Side-chain requirements for a minibinder against a FlgO domain-containing protein

The target is a FlgO domain-containing protein from Gammaproteobacteria. Its binding site consists mainly of β-strands and adjoining loops, which present a mixture of hydrophobic, polar and charged side chains.

Target sequence: MGCSLPVRDQNLVTASYKAADALIAGAKELHLLDEQPRKNGIYTQQPILITSFVNIDDLQQSSTFGRIIGEQIGSRIAQQGYKVIEMKMRTGSIFVQEHTGELVLSRELREISYQHDAYAVVVGTYADSKDSAYVTAKLVRAKDSVVLSSYDYKVAVGPDTKQMLRKKR

Starting design, a helical minibinder of 64 residues: SEMRREAKKMSPEEKFVLIAILATLVELAEKLRSRRLVRKYKRIFDEMFGGDPEAIRIFNRVPN

Folding the sequences together gives this model.
């Protein structure tokens, strides 16, 4: 128990799919999402937006981890029949340019979002440590900002996940 | 401020997403007991949206 063994990577797909399922189930239990979001190949509910998950220590830096988690959660939600639109977020280089860094992030969000009429957004944030990444995901309704569902989880950080958490090396 | 000017150019959907992210970052910072990060993200919110009642409503509602 005292000496550490190498931390093994957790299957991110499994963890992300569980998170997506928890978000959707929580909202459906409260009747805040359509039970049949697609009928005869046609979506009956407005889109759910999702973007890369954001590291609490560096809003301006992207990581492969934050991008992968967002993509996997979005993919799982889409598998359940919801229309999912992935918003592109440029990395922290957007926020690094002087005091107008947030400008570039806003521009990319603006270009994507004005083409939608979203029902809700999945927002996600994470904090990483040596052996773990702590992830918070929320499904927030656009019209009134009500959190329809929320899910916190922990991911073991082994060598592959540690690489994903690093800024492009 | 420059951040305020750029925030005014955002669509309602863009504002909503960014405000929701900022609120969630504050909540996580509180769970981590980092006063510095709480102040950082609250300051960013205030600089971008501080005079906008709709933004304040979103920021306060998404979580604490």
């Amino acid at each position: 128990m005292g000496c550490s063994l190498p931390v093994r990577d957790q299957n991110l797909v499994t963890a992300s799919y569980k998170a997506a399922d928890a978000l959707i189930a929580g909202a459906k239990e409260l009747h805040l999402l359509d039970e049949q979001p697609r009928k005869n190949g046609i979506y009956t509910q407005q889109p759910i937006l999702i973007t890369s998950f954001v590291n609490i220590d560096d809003l301006q830096q992207s990581s492969t981890f934050g991008r992968i988690i967002g993509e996997q959660i979005g993919s799982r939600i889409a598998q359940q029949g919801y229309k999912v639109i992935e918003m592109k977020m440029r990395t922290g280089s957007i926020f690094v340019q002087e005091h107008t860094g947030e400008l570039v992030l806003s521009r990319e969000l603006r270009e994507i979002s004005y083409q939608h009429d979203a029902y809700a957004v999945v927002v996600g944030t994470y904090a990483d440590s040596k052996d773990s990444a702590y992830v918070t995901a929320k499904l927030v309704r656009a019209k009134d900002s009500v959190v329809l569902s929320s899910y916190d989880y922990k991911v073991a950080v082994g060598p592959d996940t540690k690489q994903m958490l690093r800024k492009k090396r | 401020s420059e951040m305020r000017r750029e925030a005014k150019k955002m669509s309602p959907e863009e504002k909503f997403v960014l405000i929701a992210i900022l609120a969630t970052l504050v909540e996580l910072a509180e769970k981590l007991r980092s006063r510095r990060l709480v102040r950082k993200y609250k300051r960013i919110f205030d600089e971008m949206f501080g005079g906008d009642p709709e933004a304040i409503r979103i920021f306060n509602r998404v979580p604490n």

All structures and outcomes described here are computed predictions that have not been verified by measurement. Each variant introduces substitutions into the binder and is compared with its parent, the best design so far.

1. In the model, Glu14Ile with Lys31Arg appears to boost binding. Both lie in binder helix 2. Position 14 leaves target Arg110 for nonpolar packing against target Ile112 and Tyr114, while Arg31 preserves the salt bridge to target Asp152. Binder Ile44 also gains contact with target Leu103. Either substitution could be responsible, and both are carried forward.

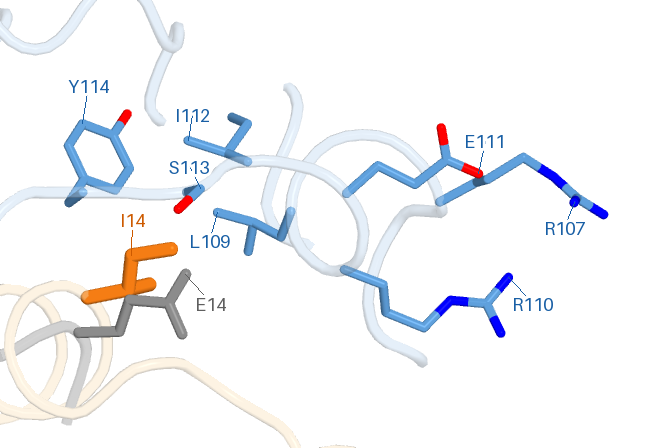
Glu14Ile near target Arg110, Ile112 and Tyr114, with the old side chain gray, the new one orange and target residues blue. Dashes in these pictures mark polar contacts in a single prediction; some don't hold up in repeat predictions, and the text doesn't count them.

2. Against the best design so far, the Leu18Val and Glu27Lys variant is predicted to bind far more weakly. In helix 2, the shorter Val18 only grazes target Ile94, and Lys27 replaces a salt bridge to target Lys138 with two neighbouring positive charges. Repulsion and poorer packing probably both contribute, and neither substitution is kept.

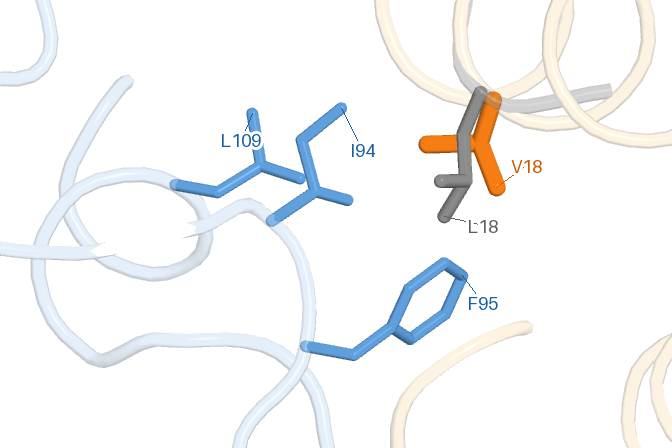
Leu18Val beside target Ile94, Phe95 and Leu109.

3. Glu27Asp with Arg31Lys makes predicted binding little different. Each preserves its charge, and the respective salt bridges to target Lys138 and Asp152 persist, suggesting some tolerance of side-chain length. The variant is not adopted.

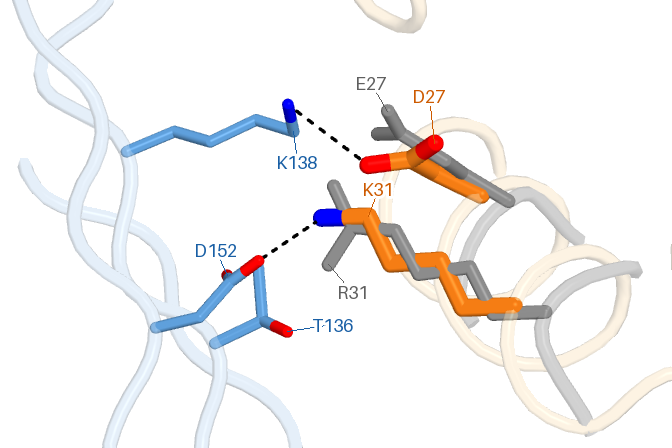
Arg31Lys and Glu27Asp with target Thr136, Lys138 and Asp152.

4. The sequence containing Leu28Phe and Leu37Asn is expected to bind more tightly. In helix 2, Phe28 retains leucine's contacts with target Ile56, Thr125 and Tyr126 and extends across the strands to Ala127, Tyr134 and Thr136. In helix 3, Asn37 trades packing against target Ile56 for hydrogen bonds to its backbone and to target Asp57. Broader coverage and polar pairing may both help, and the pair is retained.

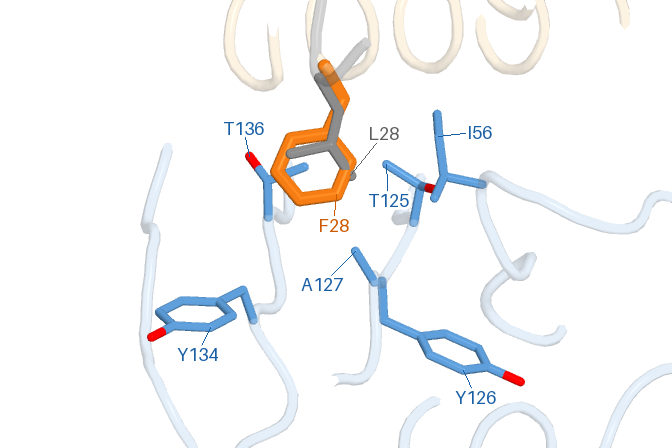
Leu28Phe among target Ile56, Thr125, Tyr126 and Tyr134.

5. Here Lys40Arg with Ile44Val keeps modelled binding roughly steady. In helix 3, position 40 remains at the fringe of target Asp57, and the smaller Val44 still reaches target Leu103, though no longer Phe95. These conservative substitutions are not taken further.

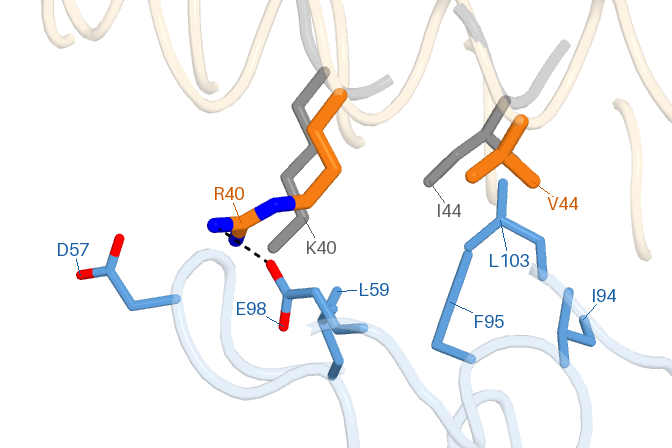
Ile44Val and Lys40Arg near target Asp57, Phe95 and Leu103.

6. By prediction, combining Leu32Ala, Asn37Gln, Ile58Phe and Arg61Tyr severely compromises binding. Ala32 loses leucine's hold on target Ile56, and Tyr61 in helix 4 lacks arginine's hydrogen bond to the backbone of target Asp144. Gln37 and Phe58 preserve their predecessors' contacts, so they seem less likely causes. All are discarded.

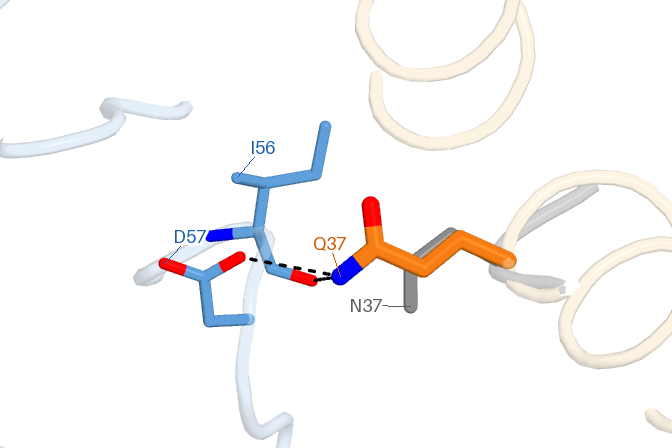
Asn37Gln beside target Ile56 and Asp57.

7. Relative to the best design so far, the variant with Ile14Glu, Leu25Asn, Glu27Asp and Ile58Gly is computed to bind more tightly. Asn25 in helix 2 stays against target Ile56 and adds a hydrogen bond to target Thr125, a suitable polar partner for an amide. Asp27 both packs and pairs with target Lys138, the restored Glu14 meets target Met87 and Ser113, and Gly58 largely withdraws from target Ser145. Binder Lys40 and Val62 also gain contacts. The contributions cannot be separated, and all four substitutions are carried forward.

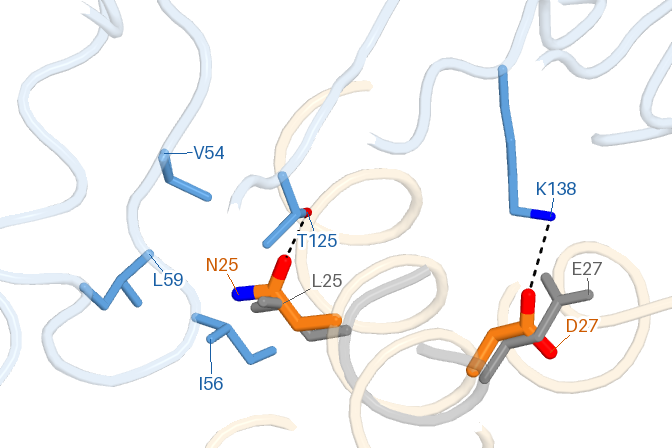
Leu25Asn and Glu27Asp with target Ile56, Thr125 and Lys138.

8. Glu13Asp with Thr24Phe makes predicted binding much weaker, and no reliable bound arrangement emerges. In the parent's helix 2, Glu13 hydrogen-bonds to the backbone of target His116, Asp117 and Ala118, while Thr24 lies against target Lys138. Aspartate may be too short for that network, or phenylalanine too bulky for its place. Both are rejected.

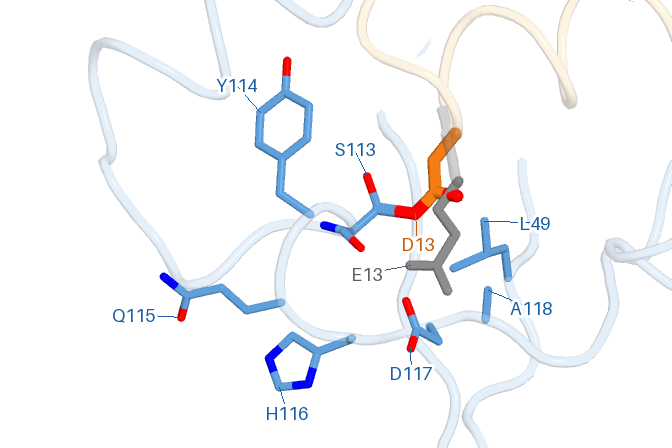
Glu13Asp near target Leu49, His116, Asp117 and Ala118.

9. The sequence containing Glu6Met and Gly58Ser binds with much the same modelled strength. In helix 1, Met6 exchanges salt bridges to target Arg107 and Arg110 for packing against target Leu105, while Ser58 hydrogen-bonds to target Ser145. Gains and losses may cancel, and the parent stands.

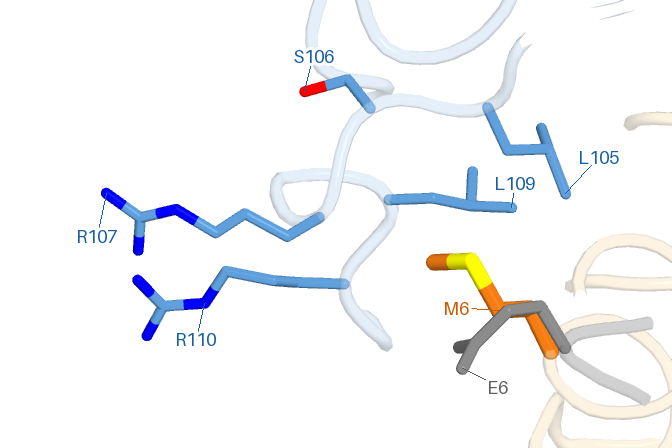
Glu6Met near target Leu105, Arg107 and Arg110.

10. Here Glu2Tyr with Arg61Met leaves expected binding about level. Position 2 in helix 1 only skims the target in either form. Met61 stays against target Ser145 but gives up the backbone hydrogen bond to target Asp144, which therefore seems dispensable. Neither substitution is kept.

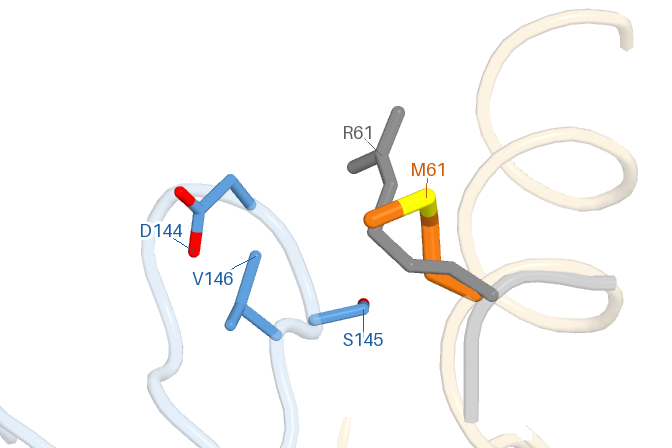
Arg61Met beside target Asp144, Ser145 and Val146.

11. In the model, Pro12Asp, Asp27Leu, Phe28Met and Gly58Ile together appear to impair binding greatly. Leu27 cannot form the salt bridge to target Lys138, and Met28 loses the ring's contacts with target Ala127 and Tyr134. These are the likelier causes, since position 12 has no stable partner and Ile58 regains packing against target Ser145. The variant is dropped.

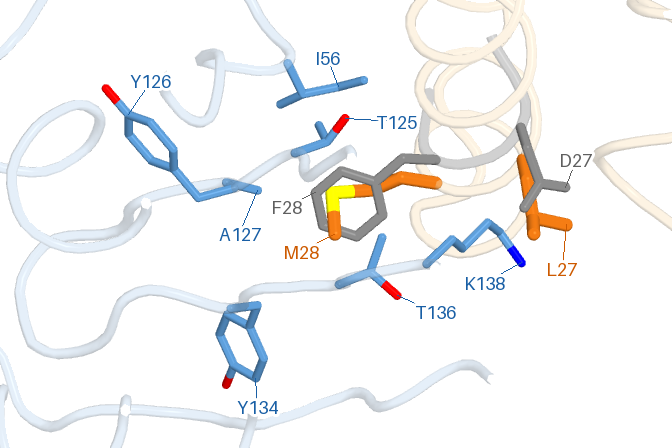
Phe28Met and Asp27Leu with target Ile56, Ala127, Tyr134 and Lys138.

12. The variant with Glu6Met alone and the best design so far are predicted to bind about equally. Contact with target Leu105 again replaces the salt bridges to target Arg107 and Arg110, suggesting that these charge pairs offer no advantage over nonpolar packing. The binder keeps Glu6.

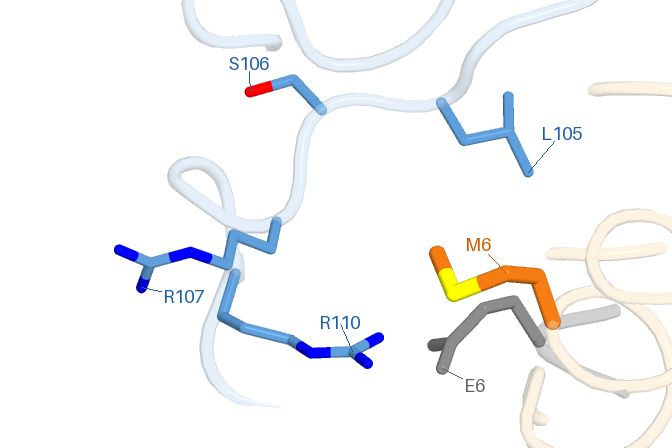
Glu6Met with target Leu105, Ser106, Arg107 and Arg110.

13. Arg31Lys with Tyr41Leu makes computed binding weaker. Lys31 still pairs with target Asp152 but loses a hydrogen bond to target Thr136. In helix 3, Leu41 retains target Leu59 but, lacking the ring and hydroxyl, neither packs against target Ile56 nor bonds to its backbone. Because variant 3 tolerates Arg31Lys, the loss of tyrosine is the more probable cause. Neither is adopted.

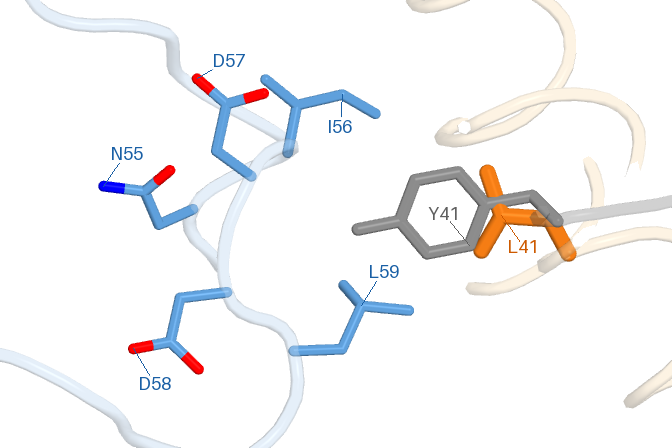
Tyr41Leu beside target Ile56, Asp57 and Leu59.

14. The sequence containing Glu13Lys and Asn25Phe is expected to bind far more loosely. Lys13 forms a salt bridge with target Asp117 but forfeits glutamate's hydrogen bonds to that loop, plausibly because lysine cannot accept them from backbone amides. Phe25 packs against target Val54, Leu59 and Thr125 without asparagine's hydrogen bond. The new contacts apparently fail to compensate, and the variant is set aside.

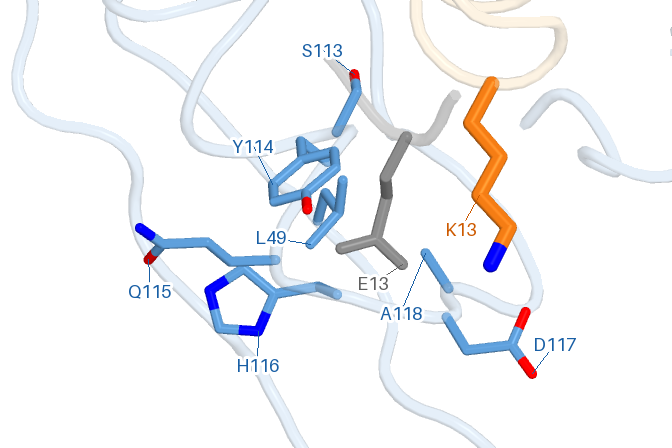
Glu13Lys near target Ser113, His116, Asp117 and Ala118.

15. Here Pro63Ala raises predicted binding. Neither residue makes a lasting contact from this position in helix 4, and binder Arg61 loses its packing against target Val146, so the contacts do not explain the gain. Alanine may simply suit the helix better than proline. The substitution is carried forward.

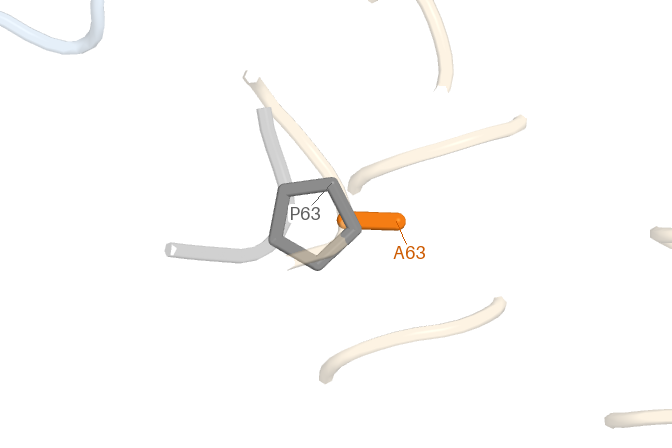
Pro63Ala, with no target residue near enough to be drawn.

16. By the model's account, Val62Trp sharply compromises binding. Valine in helix 4 sits among target Lys138, Val140, Ser145 and Val147. Tryptophan keeps the other partners but loses target Ser145, against which binder Arg61 also stops packing. The large ring probably fits this patch poorly, and Val62 stays.

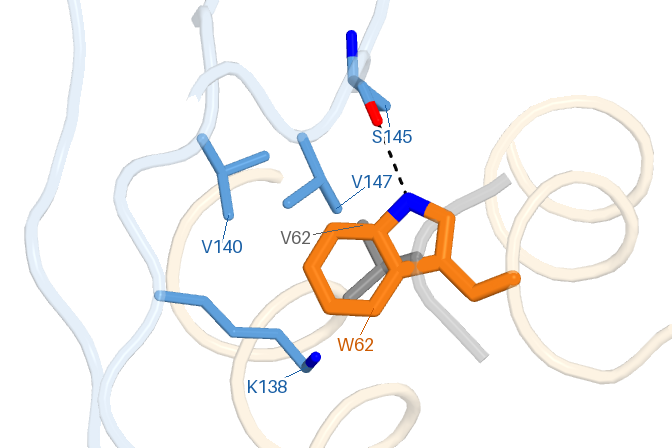
Val62Trp among target Lys138, Val140, Ser145 and Val147.

17. Compared with the best design so far, the Pro12His and Arg31Asp variant is predicted to bind far more weakly, and its placement on the target is uncertain. In the parent, Pro12 merely brushes target Gln115, whereas Arg31 bonds to target Thr136 and Asp152. An aspartate facing target Asp152 would probably be repelled, although His12 may also contribute. Both are discarded.

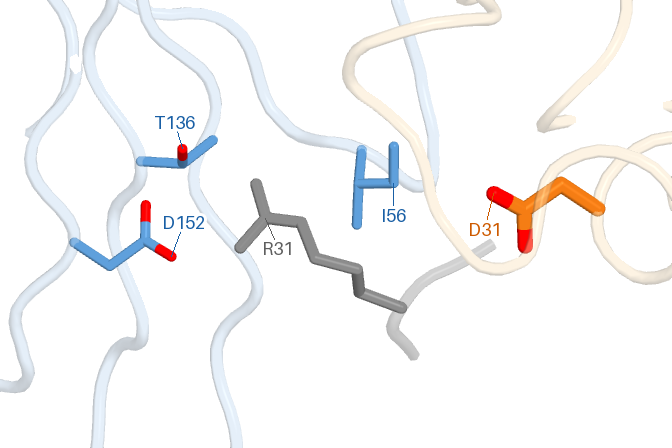
Arg31Asp, overlaid on the earlier design's pose, with target Ile56, Thr136 and Asp152.

18. Combining Ala20Met, Asp27Pro, Phe28Leu and Arg43Trp makes modelled binding much weaker, leaving no dependable structure to inspect. The parent's contacts suggest several causes. Met20 may crowd target Val123, Pro27 removes the acid paired with target Lys138 and may distort helix 2, and Leu28 offers less surface to the strands. Trp43 in helix 3 may also lose arginine's bond to the backbone of target Gly101. None is retained.

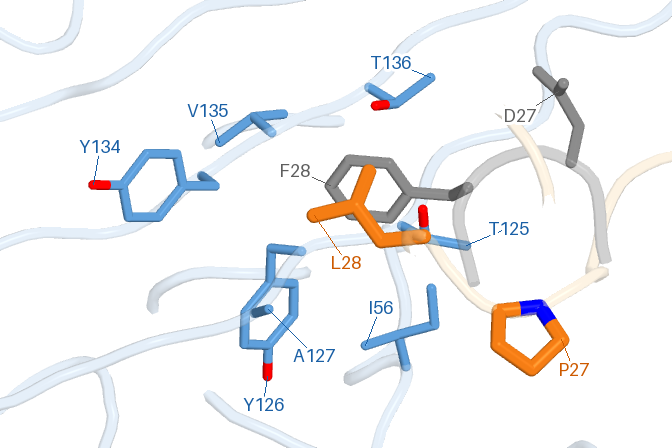
Phe28Leu and Asp27Pro with target Ile56, Thr125, Tyr134 and Thr136.

19. The sequence containing Val17Tyr and Gly58Phe is computed to bind more loosely. Val17 in helix 2 rests against target Met87, Met89 and Val121, whereas the larger tyrosine meets target Thr51 and Ile112 instead. Binder Glu13 also loses hydrogen bonds to target His116 and Asp117, suggesting that the added bulk displaces this end of the helix. Phe58 gains packing against target Ser145, but the variant is not kept.

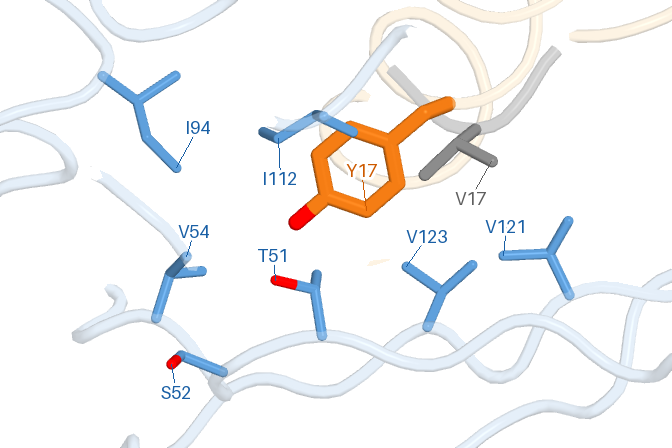
Val17Tyr near target Thr51, Ile112 and Val121.

The best design overall is variant 15, which has a confidently modelled interface and is predicted to bind far better than the starting design. It carries Leu25Asn, Glu27Asp, Leu28Phe, Lys31Arg, Leu37Asn, Ile58Gly and Pro63Ala, with position 14 returned to glutamate.

Final sequence: SEMRREAKKMSPEEKFVLIAILATNVDFAERLRSRRNVRKYKRIFDEMFGGDPEAIRGFNRVAN

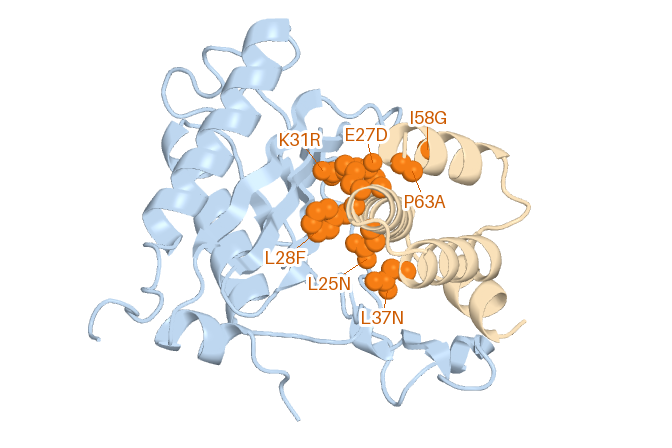
The final complex, with the target pale blue, the binder pale orange and side chains that differ from the start as orange spheres.

The predictions favor an interface carried by binder helix 2, with hydrophobic packing set between polar anchors. At one end, Glu13 bonds to the target backbone from His116 to Ala118. Binder Phe16, Val17, Ala20 and Ile21 then cover the nonpolar surface around target Val121 and Val123, with compact side chains apparently preferred at 17 and 20. Further along, the favored pattern is a hydrogen-bonding amide at 25 for target Thr125, an acid at 27 for target Lys138, an aromatic ring at 28 across the strands, and a base at 31 for target Asp152.

Around this core, the models favor binder Leu32, Asn37 and Tyr41, which hold the target's Ile56 loop through packing and hydrogen bonds, together with valine at 62 and alanine rather than proline at 63. Binder positions 2, 6, 40, 44 and 61 appear to tolerate some change. The predictions argue against reversing the charge at 13, 27 or 31, shortening Glu13, removing the rings at 28 or 41, placing proline in the middle of helix 2, and adding bulk at 17, 20, 24 or 62. Only the effects at 6, 62 and 63 are isolated by single substitutions, so the other preferences remain inferences from combined changes.